Student: What chemical problem does this site on the DUF4160 domain-containing protein pose for a nanobody?

Target: MPTIALFFGMVVQMYWRDHAPPHFHVFYQGYEGSIAIETGELIAGNLPKTAKRLLRDWTATHRTELLENWDRGRLQMPFNSIQGADYDD

Starting nanobody: QVQLQESGGGLVQPGGSLRLSCAASGFTSKVLFDSWVRQAPGEGREWVSSIFLENGLIFYAKSVKGRFTIARDNVKNTLYLLMDSLKSDDTAVYYCAKYPSFSPDAPDSWGQGTQVTVSS

Here is the predicted structure of the unmutated complex.
């Protein structure tokens, strides 16, 4: 799956599916979870509480960019990289 | 081998209601989530709704939010889509799918679909 963001040791990846709500995947320190773009909430797997909170906030900030990438995946186009949550730290 | 059978479609007037059902047999894999997907003539597939089995989270496409309700009967292994306030834009063949993971190896279990037609 292509990586669309990398920050704080979190690898964010996306793969479009026609059966699922718009979502992305996160790999962090051996954890793996899937996040719904609409809500920023975990829909599969497991992530530490602080990572979940950070990803919820990051998702809200970048929701438009994430949804554009979802559509680009549907159209089999290259993904855009999205600025990580570490930009303002 | 999993078999999916959709039912409950039909012809309704705008503002009407329908309940779609999806019965599954032979499905033995762990299921992560169930979905409804629709396809209007000459168009691509459009995701409608999903329900995630372990955590109960439910999602709807913007076009149906507030009008459609997804539900699952775990005893009967049956998925439902309750459709209220139907509009002409909801006319499509509706398919159910069961998904064991987000792996690229998606199941090809799309049943035959059930036709929903909304016309005055």
């Amino acid at each position: 799956m292509p990586t669309i963001a990398l920050f704080f040791g979190m690898v964010v990846q996306m793969y479009w599916r026609d059966h699922a709500p718009p979502h992305f995947h996160v790999f962090y320190q051996g954890y793996e979870g899937s996040i719904a773009i609409e809500t920023g909430e975990l829909i599969a797997g497991n992530l530490p509480k602080t990572a979940k909170r950070l990803l919820r906030d990051w998702t809200a900030t970048h929701r438009t960019e994430l949804l554009e990438n979802w559509d680009r995946g549907r159209l089999q186009m290259p993904f855009n990289s999205i600025q990580g949550a570490d930009y303002d730290d | 081998q999993v078999q999916l059978q959709e039912s409950g479609g039909g012809l309704v007037q705008p503002g009407g209601s329908l309940r779609l059902s999806c019965a599954a047999s032979g499905f033995t894999s762990k299921v992560l989530f169930d979905s409804w997907v629709r396809q209007a003539p000459g168009e691509g597939r459009e995701w409608v709704s999903s329900i995630f089995l372990e955590n109960g989270l439910i999602f709807y496409a913007k076009s149906v939010k507030g009008r459609f309700t997804i539900a699952r009967d775990n005893v009967k292994n049956t998925l439902y889509l309750l459709m209220d306030s139907l509009k002409s834009d909801d006319t499509a063949v509706y398919y159910c799918a069961k998904y064991p993971s987000f792996s690229p190896d998606a199941p090809d279990s799309w049943g035959q679909g059930t036709q929903v037609t909304v016309s005055s």

Tutor: The binder has to cover nonpolar surface while satisfying the polar groups around it. One target loop runs from charged R17 and D18 through H19 to nonpolar A20, P21 and P22. Nearby, target strands carry H23 and H25, and another loop places I43 and A44 near acidic E38 and E41. All structures here are modeled, so every binding effect is a prediction rather than a measurement. Numbering is sequential along each chain, not by an antibody scheme.

Student: Each trial makes swaps in the parent, the best nanobody so far. Is F102N+S103A expected to enhance or reduce affinity?

Tutor: It is expected to reduce it sharply. In CDR3, F102 lies against target A20, H23, H25, S34, I43 and A44, while binder S103 only grazes target R17. The variant has no reliable placement. Polar asparagine probably replaces that broad ring poorly, though neither swap is isolated.

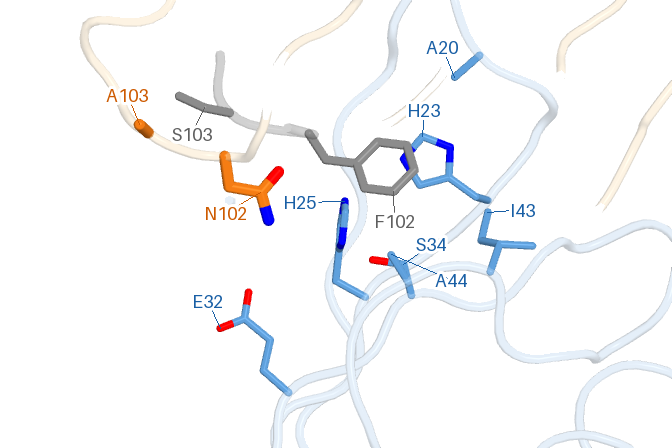
F102N+S103A on the parent's pose near target H23, H25 and I43, with old side chains gray, new ones orange and target residues blue. Only one of the repeated predictions is pictured each time, with dashes for its possible hydrogen bonds; the text counts only contacts that most of the models share.

Student: What is the binding consequence of F102Q+A106Q?

Tutor: Greatly reduced binding is predicted, with no dependable pose. A106, also in CDR3, has no lasting target contact, so suspicion again falls on exchanging the ring for an amide.

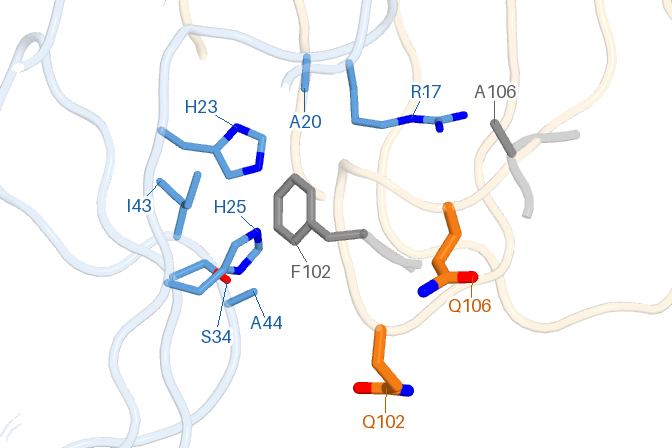
F102Q+A106Q on the parent's pose, with target R17, H23, H25 and I43.

Student: Is F59S+A97T a poorer binder than the parent?

Tutor: Yes, predicted to be far poorer. F59 in CDR2 covers target P21, A36 and I43, whereas A97 in CDR3 makes no consistent contact. No clear pose emerges, plausibly because serine is too small for that nonpolar patch.

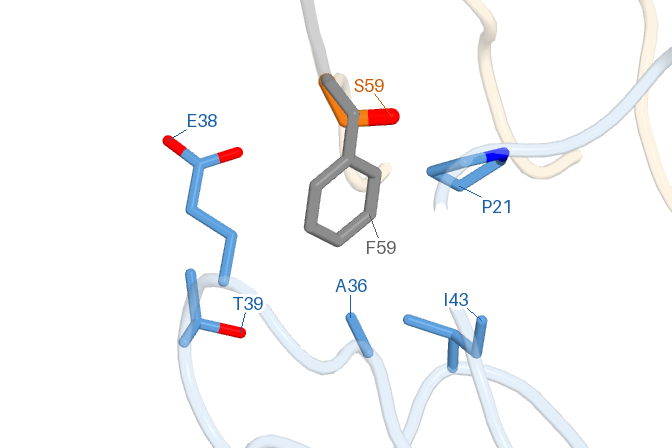
F59S on the parent's pose, with target P21, A36 and I43.

Student: Should F59Y+Y99A raise or lower affinity?

Tutor: It is expected to raise it, and this becomes the parent. Binder Y59 keeps the ring's contacts and adds hydrogen bonds to target T39 and E41. In CDR3, Y99A nearly gives up contact with target H19, while binder D108 now touches that histidine and hydrogen-bonds to it. Either swap could supply the gain.

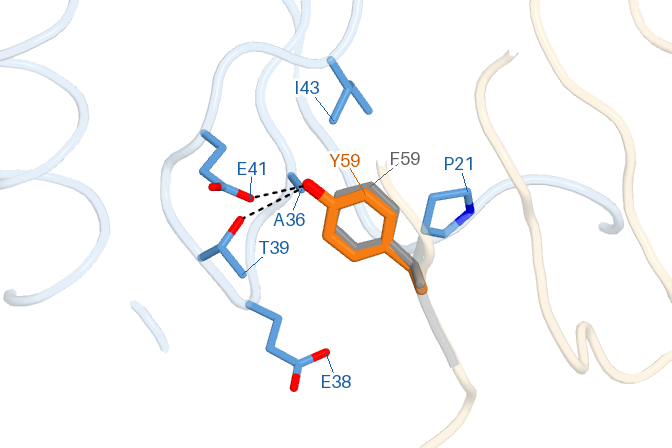
F59Y with target P21, A36, T39, E41 and I43.

Student: How does F33G+S103Y affect binding?

Tutor: Predicted binding falls steeply, leaving no trustworthy pose. F33 in CDR1 rests on target H19 and A20, and binder S103 has a backbone hydrogen bond with target R17. Glycine removes the ring, and a bulky tyrosine may crowd the target loop.

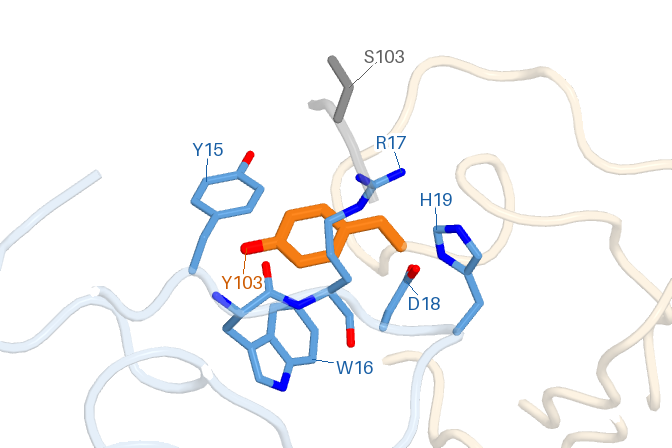
S103Y on the parent's pose, with target Y15, R17 and H19.

Student: Does Y59F+A99N bind more poorly than the parent?

Tutor: Yes, much more poorly by prediction. Phenylalanine lacks the hydroxyl that reaches target T39 and E41, and asparagine adds a polar group where alanine just brushes target H19. Without a credible pose, the cause stays open.

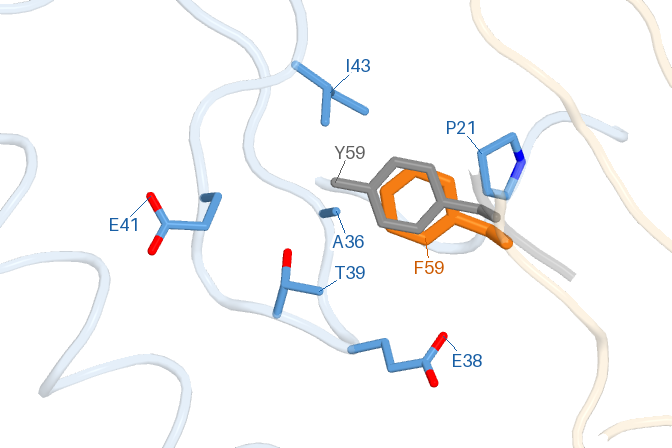
Y59F with target P21, T39, E41 and I43.

Student: Is S50V+Y59G expected to strengthen or weaken binding?

Tutor: It is expected to weaken it greatly, and the binder's placement becomes uncertain. Glycine removes both the ring covering target P21, A36 and I43 and its hydroxyl. S50 in CDR2 skims target H19, A20 and P21, where branched valine might fit badly.

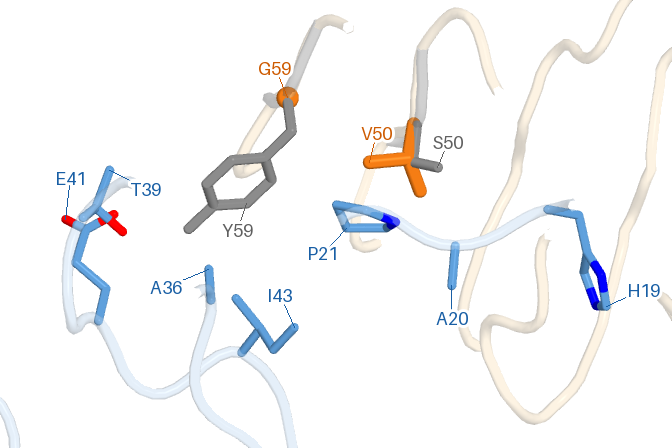
S50V+Y59G on the parent's pose, with target H19, P21, T39 and I43.

Student: Summarise what S29P+F102L does to binding.

Tutor: Predicted binding is about unaltered, so the parent stays. CDR1 position 29 has no stable contact either way. Binder L102 keeps target H23, I43 and a backbone hydrogen bond to R17, and adds one to Y15, but lets go of H25, S34 and A44. Binder L57 also loses target I43. A smaller hydrophobic side chain seems sufficient at 102.

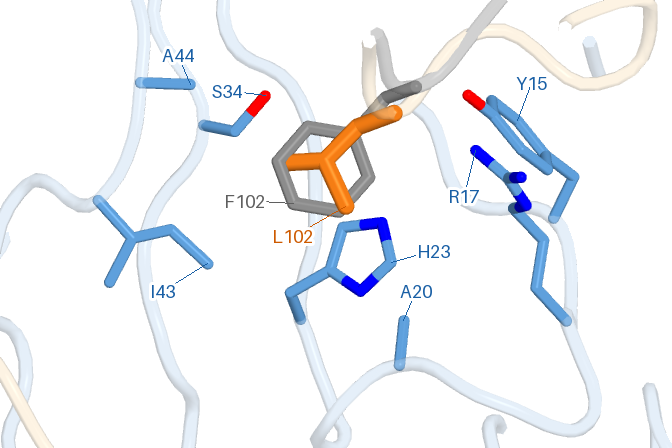
F102L with target Y15, R17, H23 and I43.

Student: Is F52Y+D108E a poorer binder than the parent?

Tutor: Yes, computed to be far poorer, with no settled pose. F52 in CDR2 sits against target P21 and I43, where an added hydroxyl may lack a partner. D108 in CDR3 forms a salt bridge with target R17 and hydrogen-bonds to target H19. Glutamate keeps the charge, but its length could upset that geometry.

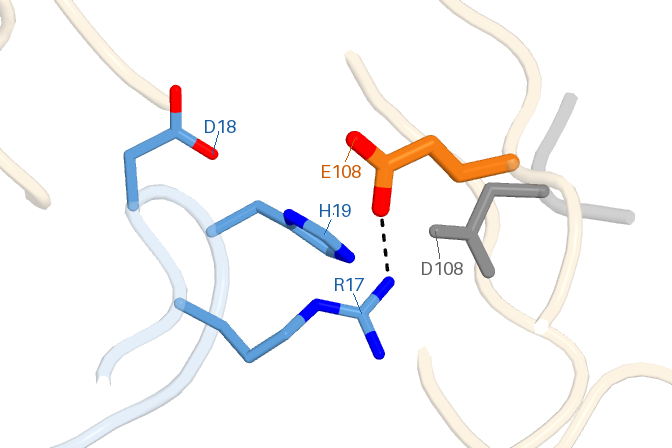
D108E with target R17, D18 and H19.

Student: Would Y59V+P104D enhance or reduce affinity?

Tutor: A large reduction is expected. Binder V59 retains only target P21, losing A36, I43 and the hydrogen bonds to T39 and E41. In CDR3, aspartate gives up proline's contact with target Y15. The salt bridge from binder K65 to target E38 goes too, so the damage appears to spread beyond the swapped positions.

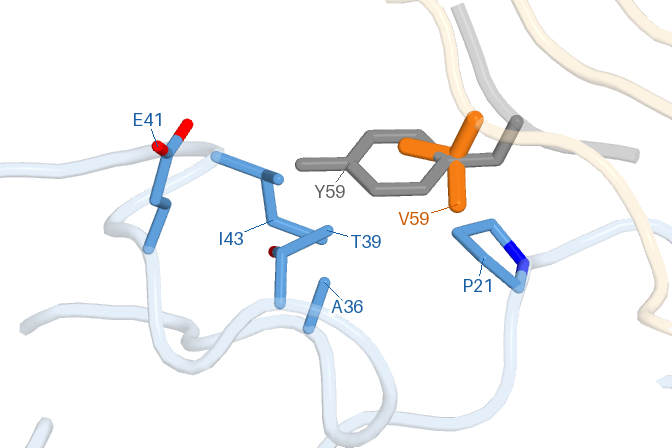
Y59V with target P21, A36, T39, E41 and I43.

Student: What does Y59F+D108A mean for binding?

Tutor: Much weaker predicted binding, and no reliable pose. The swaps remove the hydroxyl serving target T39 and E41 and the carboxylate serving target R17 and H19. Losing both sets of polar contacts may be too costly in this parent.

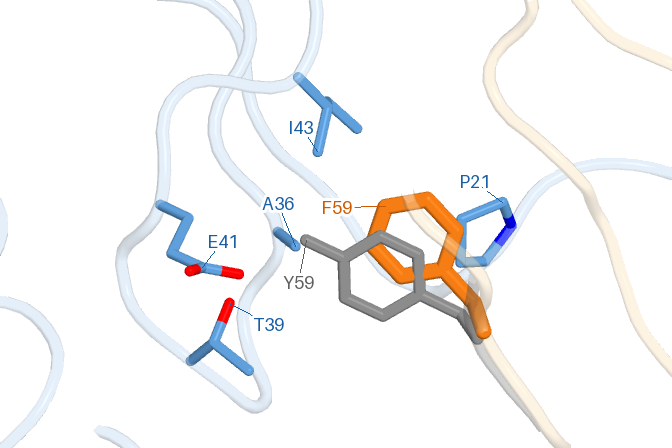
Y59F on the parent's pose, with target P21, T39 and E41.

Student: Is Y59F+S103G poorer than the parent?

Tutor: Yes, it is modeled as a far poorer binder with no clear placement. Besides the lost hydroxyl at binder position 59, glycine may loosen CDR3 where S103 makes its backbone hydrogen bond with target R17. Even a backbone contact can depend on a side chain restraining the loop.

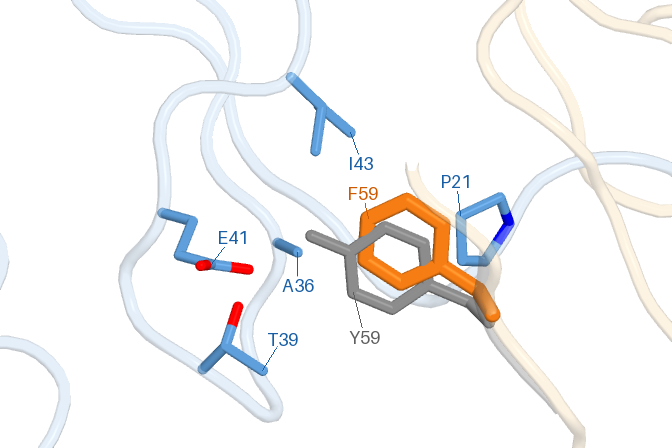
Y59F on the parent's pose, with target A36, T39, E41 and I43.

Student: Is S50T+F102Y likely to help or hurt affinity?

Tutor: It is expected to hurt badly. Threonine adds a methyl close to target H19, A20 and P21, and tyrosine adds a hydroxyl to the ring facing target H23, H25 and I43. Either spot may be short of room, but the pose is too uncertain to tell.

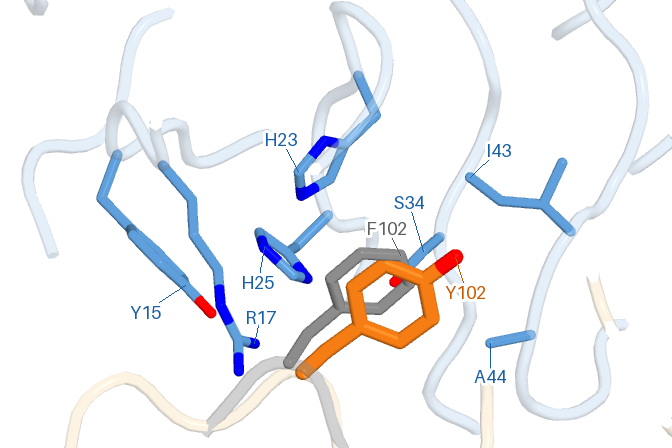
F102Y with target H23, H25, S34 and I43.

Student: What is the binding consequence of L32Y+F52Y?

Tutor: Strongly reduced binding is predicted, without a convincing pose. L32 in CDR1 touches target A44, and binder F52 touches target P21 and I43, all nonpolar partners. F52Y now features in two large losses, which makes it suspect without isolating it.

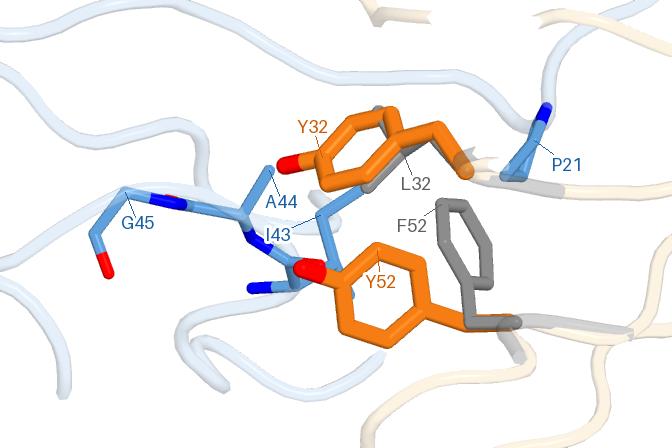
L32Y+F52Y on the parent's pose, with target P21, I43 and A44.

Student: Is Y59F+F102L a poorer binder than the parent?

Tutor: No, it is predicted to be better, and it becomes the parent. Binder F59 keeps target P21, A36 and I43 without the hydrogen bonds. Binder L102 keeps target H23, I43 and the backbone bond to R17, shedding H25, S34 and A44. Binder P104 gains target M1, while binder L32 and L57 lose target A44 and I43, respectively. These changes, mostly losses, do not explain the improvement.

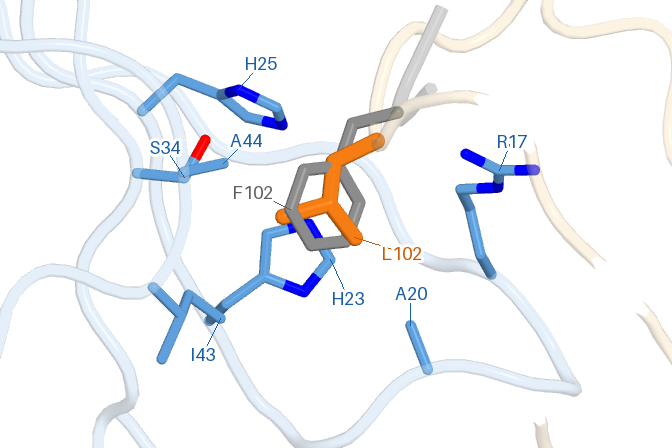
F102L with target R17, H23, H25 and I43.

Student: Is F33E+D108A expected to enhance or reduce affinity?

Tutor: It is expected to enhance it, and both swaps carry forward. Binder E33 still lies against target H19 and A20 and now hydrogen-bonds to H19. Binder A108 touches that histidine but loses the hydrogen bond to it and the salt bridge with target R17. One carboxylate may be taking over from another.

Elsewhere, binder S50 and N55 gain hydrogen bonds to the backbones of target H19 and L42, respectively, and binder L32 regains target A44. Binder A97 loses target H19, and binder S101 loses its backbone bond with target R17.

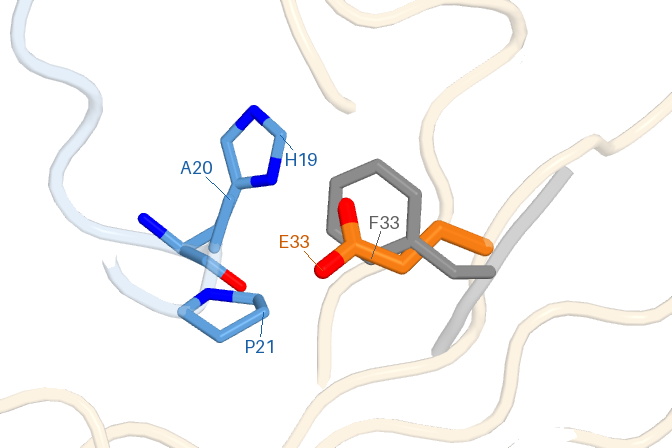
F33E with target H19, A20 and P21.

Student: Summarise the effect of F52M+A99N on binding.

Tutor: Predicted binding is greatly reduced, so the parent stays. Binder M52 holds target I43 but loses P21. Binder N99 gains a hydrogen bond and closer contact with target H19, yet binder E33 loses both, and binder S35 no longer nestles against that histidine. Asparagine may displace a better partner, and methionine may cover proline less well than a flat ring does.

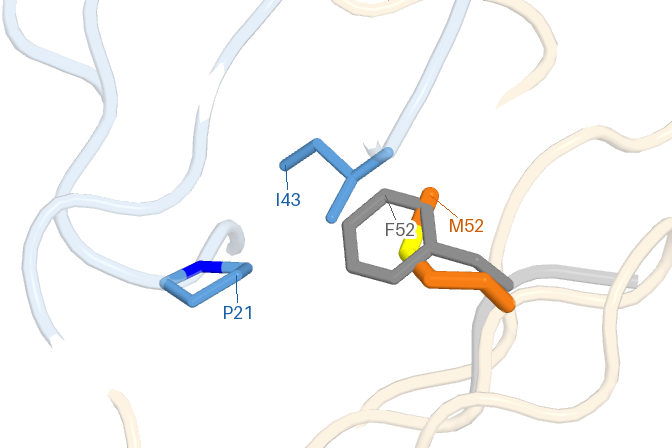
F52M with target P21 and I43.

Student: Which design is best overall?

Tutor: The one carrying F33E+Y99A+F102L+D108A relative to the start, with position 59 back at phenylalanine. It is predicted to bind far better than the starting nanobody, and its interface is modeled with confidence.

Final nanobody: QVQLQESGGGLVQPGGSLRLSCAASGFTSKVLEDSWVRQAPGEGREWVSSIFLENGLIFYAKSVKGRFTIARDNVKNTLYLLMDSLKSDDTAVYYCAKAPSLSPDAPASWGQGTQVTVSS

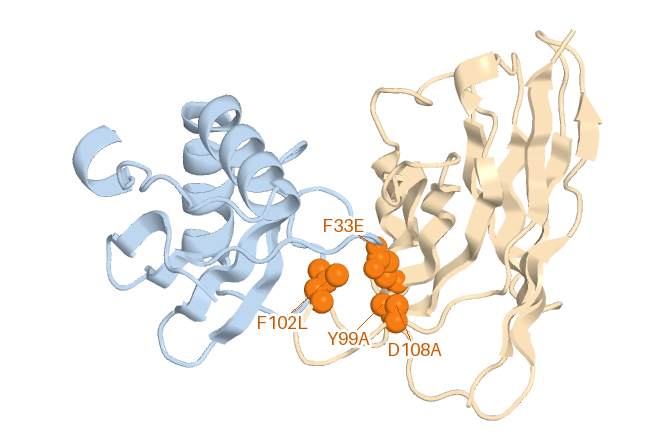
The final complex, with the target pale blue, the binder pale orange and side chains that differ from the start as orange spheres.

Student: What does this target want from a binder?

Tutor: The predictions favor enclosing target H19 and giving it an acidic hydrogen-bond partner, in the best design binder E33, accompanied by alanines at 99 and 108. Binder S35 and S50 bond to that histidine's backbone, and framework V37, W47 and W110 surround it. Binder R45 and K65 pair with target D18 and E38, respectively, though no trial varies these framework residues.

They also favor hydrophobic cover for target P21, A36 and I43: on the binder, phenylalanine at 52, phenylalanine or tyrosine at 59 depending on the accompanying swaps, and leucine or phenylalanine at 102. Binder S103 and P104 stay in place beside target R17 and Y15.

They disfavor variants with small residues at binder position 59, amides or tyrosine at 102, tyrosine or methionine at 52, or asparagine at 99. Every trial pairs two swaps, so these preferences are inferences, and context matters: Y59F and D108A each appear in both predicted gains and predicted losses.